The starting design is a helical minibinder of 63 residues, set against an N-acetyltransferase domain-containing protein from Chlamydiia.

Target: MNMTISKASLDDWQTVQNLARFYVYDMARYCGFLPGWETPPNGLYTCDDLSSYFTDSDRYSFLIKVDHELAGFVLINKVGSIPEVDWNMGEFFVISKFQGKGVGRTAAEQIFMQFPGLWEVMQIPENKGAIAFWNKVIQRYTNGHFMHTQTLIPKPIAHIMEVLRFDSLLNFNHL

Starting design: MADLSDEEREERRERRIEKLMRQVNSRVVRMQYRYLLRQGMTVEELEEIAEEEREERRLRRRR

In silico complex, binder last:
Amino acid sequence: MNMTISKASLDDWQTVQNLARFYVYDMARYCGFLPGWETPPNGLYTCDDLSSYFTDSDRYSFLIKVDHELAGFVLINKVGSIPEVDWNMGEFFVISKFQGKGVGRTAAEQIFMQFPGLWEVMQIPENKGAIAFWNKVIQRYTNGHFMHTQTLIPKPIAHIMEVLRFDSLLNFNHL
Amino acid sequence: MADLSDEEREERRERRIEKLMRQVNSRVVRMQYRYLLRQGMTVEELEEIAEEEREERRLRRRR
Repeated sequence: MNMTISKASLDDWQTVQNLARFYVYDMARYCGFLPGWETPPNGLYTCDDLSSYFTDSDRYSFLIKVDHELAGFVLINKVGSIPEVDWNMGEFFVISKFQGKGVGRTAAEQIFMQFPGLWEVMQIPENKGAIAFWNKVIQRYTNGHFMHTQTLIPKPIAHIMEVLRFDSLLNFNHL
Repeated sequence: MADLSDEEREERRERRIEKLMRQVNSRVVRMQYRYLLRQGMTVEELEEIAEEEREERRLRRRR
């Protein structure tokens, strides 16, 4: 099994947009009772427009492939819970057939190495799968050198986000 | 009864919503905005909330 991660271009936008429907579906397993996660009345899952990750200079997009087969995507922005954050994991998805095979961990590690600086990864508290995944990946990547905190987003409907914050450079110099 | 004015109004509304969503980085918040629009909140009301959030972020970044 050969995983690759490569910079996406604008030509990949519609492909990522299509695949993101299954990302929303997967998240709804845990998040489906939160406001806005209702099953679509017509049965068609959709995702918000992701085009800014392909057009904006402060956003970055990548495709994940396994043996040349599309397996997921990584979308990165620079908007963290504090102004010092360099990189924020905006959206991260591995399609279910490739889950549980180390694809997600390997992709995340390559991204963290490619984007040196202060990272944040935020998780919806109800998304137990994401919480378990990110805690394990980041604990391993940083050898435990990360901060776990929470942030309150008060509007429009108050909610808590779990936040993992770490400096991706700390382990480059020791590997 | 097809009216360019009606089509133009709906198209403009959709563009305003799209612009709003692009300015919000949290998927949770974007889902909440869609929920609130479905419950009858106006685009104007959501734009005000989004502007308040942008101003708070801008103030933090000045440090």

The binder's second helix supplies most contacts, meeting target Trp37, Asp48, Glu91 and Pro156. Its first helix reaches target Asp56, and its third lies against target Lys155. All structures and outcomes here are computed, and none has been tested in the laboratory.

Problem: Binder Arg27 pairs with target Glu91, Met31 rests on target Gly36 and Trp37, and Gln23 has no stable partner. What does Gln23→Lys/Arg27→Leu/Met31→Phe do?

Solution: It ranks better and becomes the running best. Leu27 packs against target Tyr23 and hydrogen-bonds to Glu91 through its backbone, while Phe31 meets target Val24 and Trp37. Lys23 stays free. Nonpolar packing probably outweighs the lost salt bridge, though no substitution is tested alone.

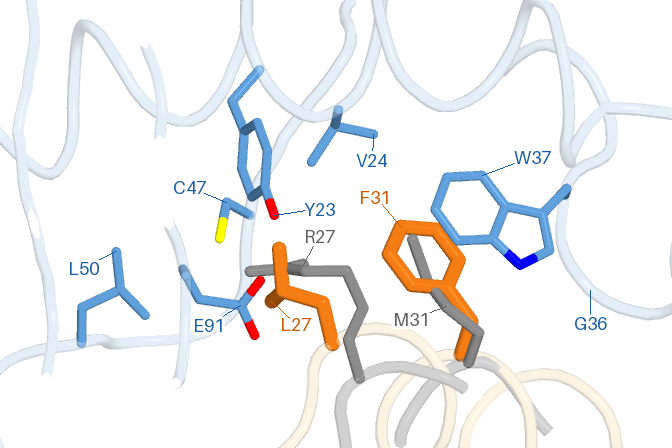
Arg27→Leu and Met31→Phe near target Tyr23, Val24 and Trp37, with old side chains gray, new ones orange and target residues blue. Dashes in these pictures mark polar contacts in a single prediction; a bond that most other predictions lack is treated as absent in the text.

Problem: Binder Arg22 forms a salt bridge with target Asp56, and Arg57 touches target Val79. How does Arg22→Glu/Arg57→Tyr fare?

Solution: The calculation disfavors it, so the running best stands. Tyr57 still touches Val79, but Glu22 loses the bridge and sits near target Asp49, where like charges likely repel.

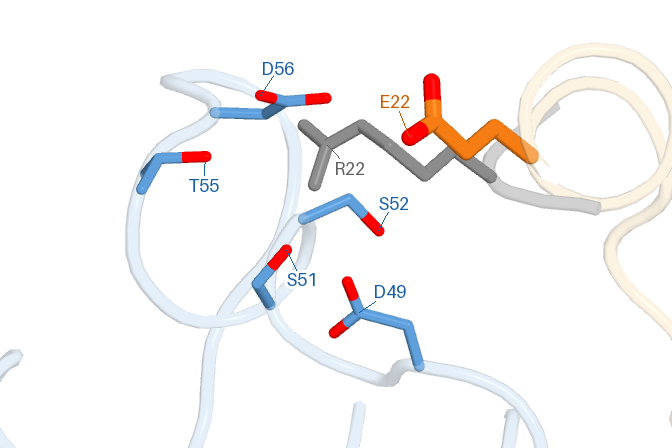
Arg22→Glu near target Asp49 and Asp56.

Problem: Binder Phe31 contacts target Val24 and Trp37, while Glu53 and Glu56 meet target Lys155. What follows from Phe31→Met/Glu53→Asp/Glu56→Leu?

Solution: This variant ranks worse and is dropped. Met31 keeps only Trp37, Asp53 grazes target Pro154, and Leu56 finds no partner. Reduced packing and the missing Lys155 salt bridge could both contribute.

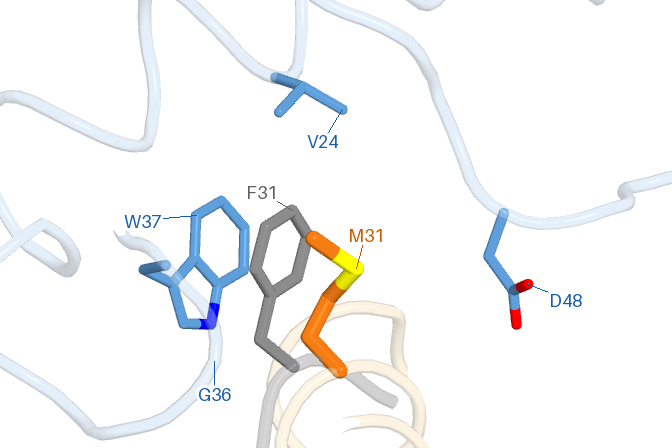
Phe31→Met beside target Val24 and Trp37.

Problem: Binder Met21 lies on target Asp48, and Leu27 on target Tyr23. What about Met21→His/Leu27→His?

Solution: It is predicted to bind far worse and is set aside. His21 retains Asp48, and His27 touches target Tyr23 and Met27 and hydrogen-bonds to Glu91. The contacts hardly explain the drop, although burying a polar ring may be costly.

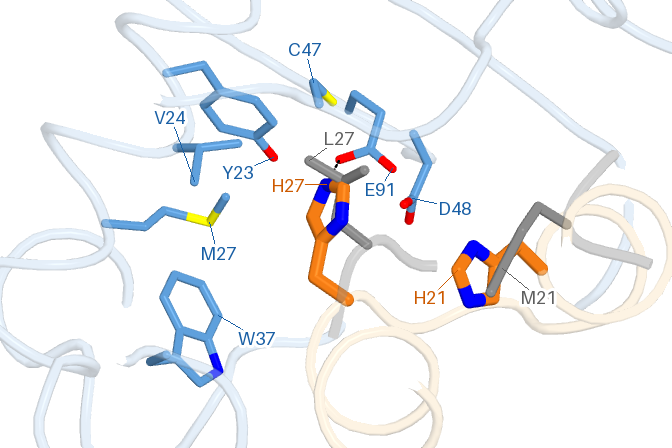
Leu27→His and Met21→His near target Tyr23, Asp48 and Glu91.

Problem: Binder Val28 touches target Ile124, while Arg54 makes no lasting contact. Where does Val28→Leu/Arg54→Tyr rank?

Solution: It ranks better and takes over as the running best. Leu28 reaches target Trp37 and Met161 as well as Ile124, suggesting that the longer side chain fills a hydrophobic hollow. Tyr54 has no steady partner, though an indirect effect remains possible.

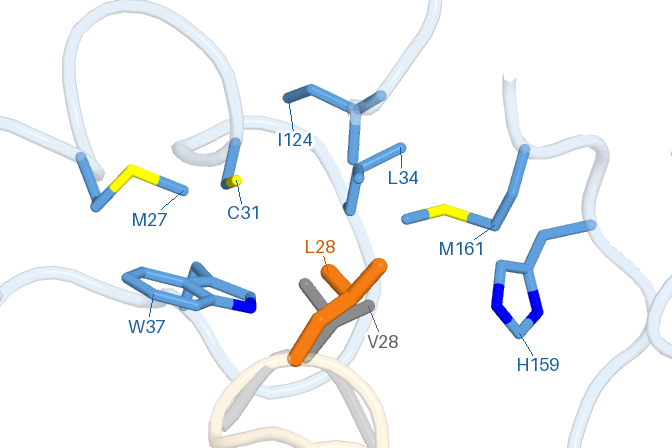
Val28→Leu among target Trp37, Ile124 and Met161.

Problem: Binder Ile49 packs against target Lys155 and Pro156, and Arg60 hydrogen-bonds to the target backbone at Ser81. What comes of Ile49→Ala/Arg60→Lys?

Solution: The pair is predicted to destabilize the complex and is discarded. Ala49 no longer reaches Pro156, and Lys60 only brushes the Ser81 region. Either shorter side chain may loosen the fit.

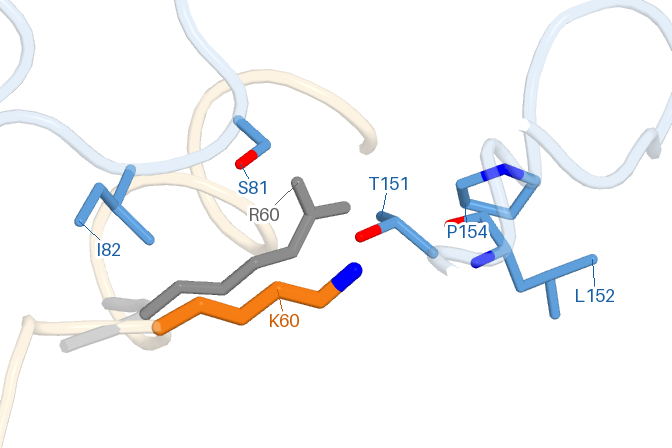
Arg60→Lys near target Ser81 and Ile82.

Problem: Binder Phe31 covers target Val24, Gly36 and Trp37, Gln32 hydrogen-bonds to target Ile157 and His159, and Glu56 pairs with target Lys155. How does Phe31→Leu/Gln32→Asn/Glu56→Gln compare?

Solution: It ranks far worse and is rejected. The binding geometry is too uncertain to read new contacts. Losing an aromatic ring, hydrogen-bonding reach and a charge together may be too much.

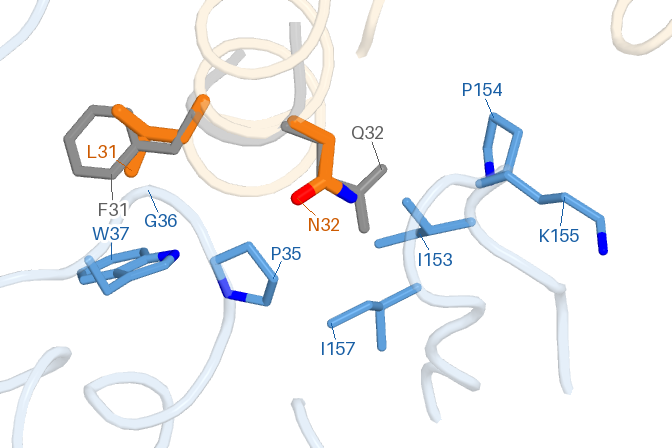
Gln32→Asn and Phe31→Leu near target Trp37 and Ile157.

Problem: Besides Phe31 on target Trp37, the binder has Arg34 paired with target Asp48 and Glu52 against target Lys155. What happens with Phe31→Gln/Arg34→Lys/Glu52→Tyr?

Solution: The calculation strongly disfavors it, leaving the running best unchanged. Lys34 preserves the salt bridge, but Tyr52 loses contact. Gln31 hydrogen-bonds to the target's Gly36 backbone and gives up Val24, plausibly a poor exchange on a nonpolar patch.

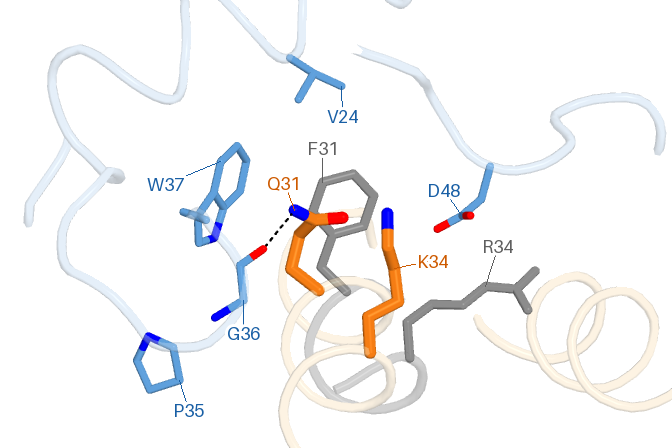
Phe31→Gln and Arg34→Lys near target Gly36, Trp37 and Asp48.

Problem: Binder Val29 sits on target Pro156, and Arg30 engages target Asp48 and the Asp49 backbone. How does Val29→Thr/Arg30→Gln do?

Solution: Predicted binding is worse, and neither substitution is kept. Thr29 still meets Pro156. Gln30 hydrogen-bonds to the Asp48 backbone but cannot form a salt bridge, which this acidic loop seems to prefer.

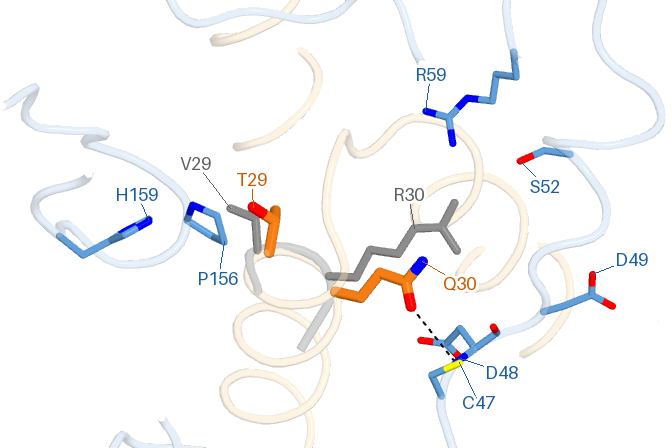
Arg30→Gln and Val29→Thr near target Asp48, Asp49 and Pro156.

Problem: Binder Arg22 and Glu56 pair with target Asp56 and Lys155, respectively. What is the effect of Arg22→Ile/Glu56→Ile?

Solution: The design ranks worse and goes no further. Neither isoleucine holds a contact, and the binder shifts position, suggesting that the salt bridges help orient it.

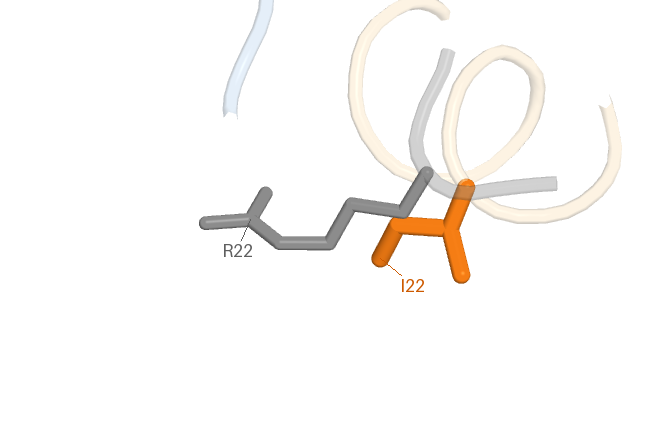
Arg22→Ile, with the old binder laid onto the new pose and no target residue near enough to draw.

Problem: Binder Arg30 and Arg34 both pair with target Asp48, while Arg57 lies against target Ser81 and Ile82. What does Arg30→Met/Arg34→Asn/Arg57→Ile bring?

Solution: It is disfavored by the calculation and left behind. Met30 packs against Asp48, Asn34 hydrogen-bonds to it, and Ile57 touches target Val79. Neutral contacts apparently fail to replace the charge pairs.

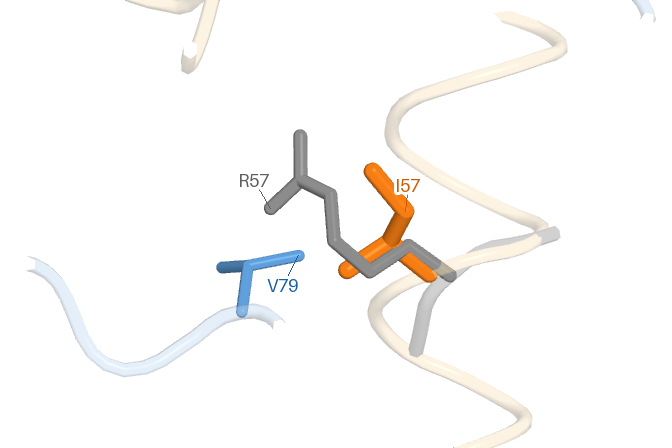
Arg57→Ile beside target Val79, with the old binder laid onto the new pose.

Problem: Binder Glu11 and Leu20 have no steady partners, and Arg61 skims target Ile82 and Glu84. How does Glu11→Arg/Leu20→Ile/Arg61→Lys rank?

Solution: It is predicted to bind better and becomes the running best. Arg11 and Ile20 remain free, and Lys61 merely grazes Ile82, so the contacts do not explain the gain.

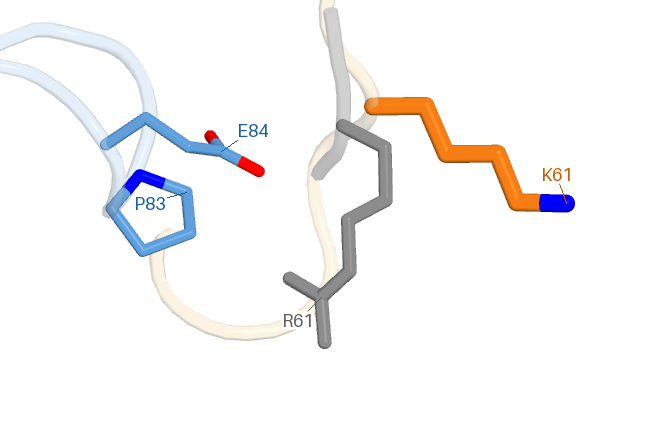
Arg61→Lys near target Pro83 and Glu84.

Problem: Binder Lys23 brushes target Arg59 and Val79, Asn25 makes backbone-mediated hydrogen bonds with target Asn77, Val79 and Asn88, and Glu56 pairs with target Lys155. What results from Lys23→Phe/Asn25→Thr/Glu56→Tyr?

Solution: The variant ranks far worse and is dropped. Phe23 and Thr25 make only glancing contacts, and Tyr56 none that lasts. The loop's lost hydrogen bonds and the missing salt bridge may share the cost.

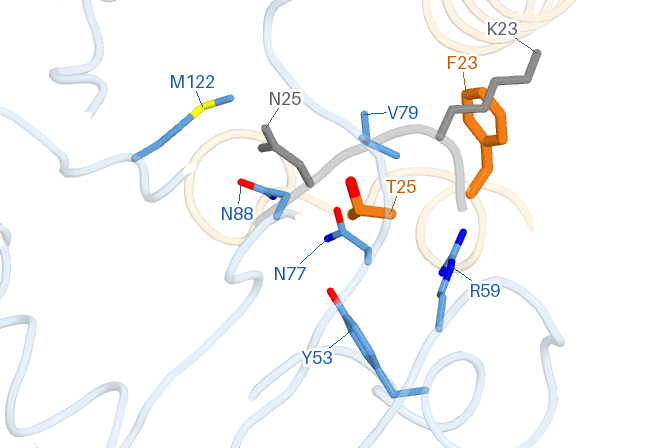
Asn25→Thr and Lys23→Phe near target Arg59, Asn77, Val79 and Asn88.

Problem: The binder's Arg30 and Arg34 flank target Asp48, with Glu56 on target Lys155. What about Arg30→Glu/Arg34→Lys/Glu56→Trp?

Solution: It is predicted to destabilize the complex greatly, so the running best stays. Lys34 keeps its salt bridge, but Trp56 has no partner, and Glu30 brings a negative charge beside Asp48, a likely source of repulsion.

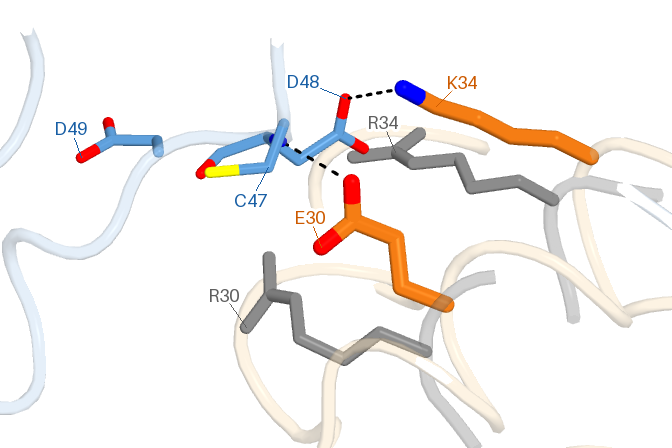
Arg30→Glu and Arg34→Lys beside target Cys47, Asp48 and Asp49.

Problem: Binder Leu27 packs against target Tyr23, Cys47 and Glu91, Tyr35 spans target Pro35, Gly36, Glu38 and Ile157, and Arg63 skims target Arg165 and its neighbors. How does Leu27→Glu/Tyr35→Gly/Arg63→Lys fare?

Solution: It ranks far worse and is discarded. No reliable arrangement of the complex emerges. Glu27 could repel Glu91, while Gly35 removes a broad ring and may weaken the helix.

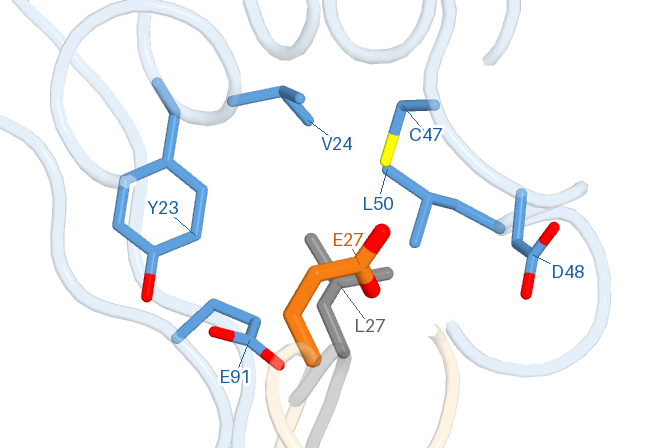
Leu27→Glu near target Tyr23, Cys47 and Glu91.

Problem: Binder Leu27 rests on target Tyr23, and Phe31 on target Val24, Gly36 and Trp37. What does Leu27→Arg/Phe31→Lys do?

Solution: Predicted binding is far worse, and the pair is rejected. Arg27 regains the salt bridge to target Glu91, while Lys31 keeps Gly36 and Trp37 but loses Val24. Charges probably suit this largely nonpolar surface poorly.

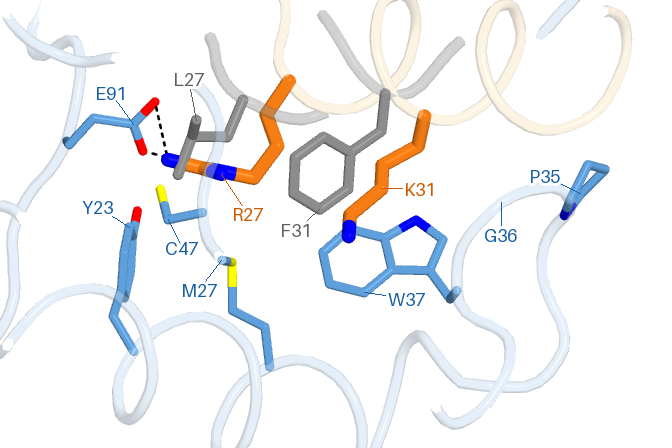
Leu27→Arg and Phe31→Lys near target Tyr23, Trp37 and Glu91.

The best design overall combines the substitutions from rounds 1, 5 and 12. It ranks far better than the start, and its interface is predicted with confidence.

Final design: MADLSDEERERRRERRIEKIMRKVNSLLVRFQYRYLLRQGMTVEELEEIAEEEYEERRLRKRR

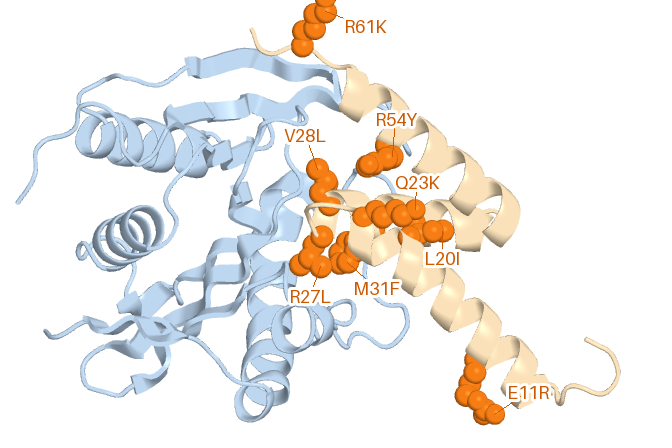
The whole final complex, with the target pale blue, the binder pale orange and side chains that differ from the start as orange spheres.

The predictions favor a nonpolar center: binder Leu27 against target Tyr23, Leu28 against target Trp37 and Met161, and an aromatic Phe31 over target Val24 and Trp37. Binder Gln32, Tyr35 and Ile49 extend the interface along the target loop from Lys155 to Ile157, and Asn25 supplies hydrogen bonds around target Val79.

Around that center, the calculation favors complementary charges: binder Arg22 for target Asp56, Arg30 and Arg34 for target Asp48, and Glu56 for target Lys155. Since substitutions always came in groups, these preferences are inferences. The predictions argue against polar or charged side chains at binder positions 27 and 31, acids at 22 and 30, loss of the charge at 56, and shortening the side chains that reach the target's Pro156 loop.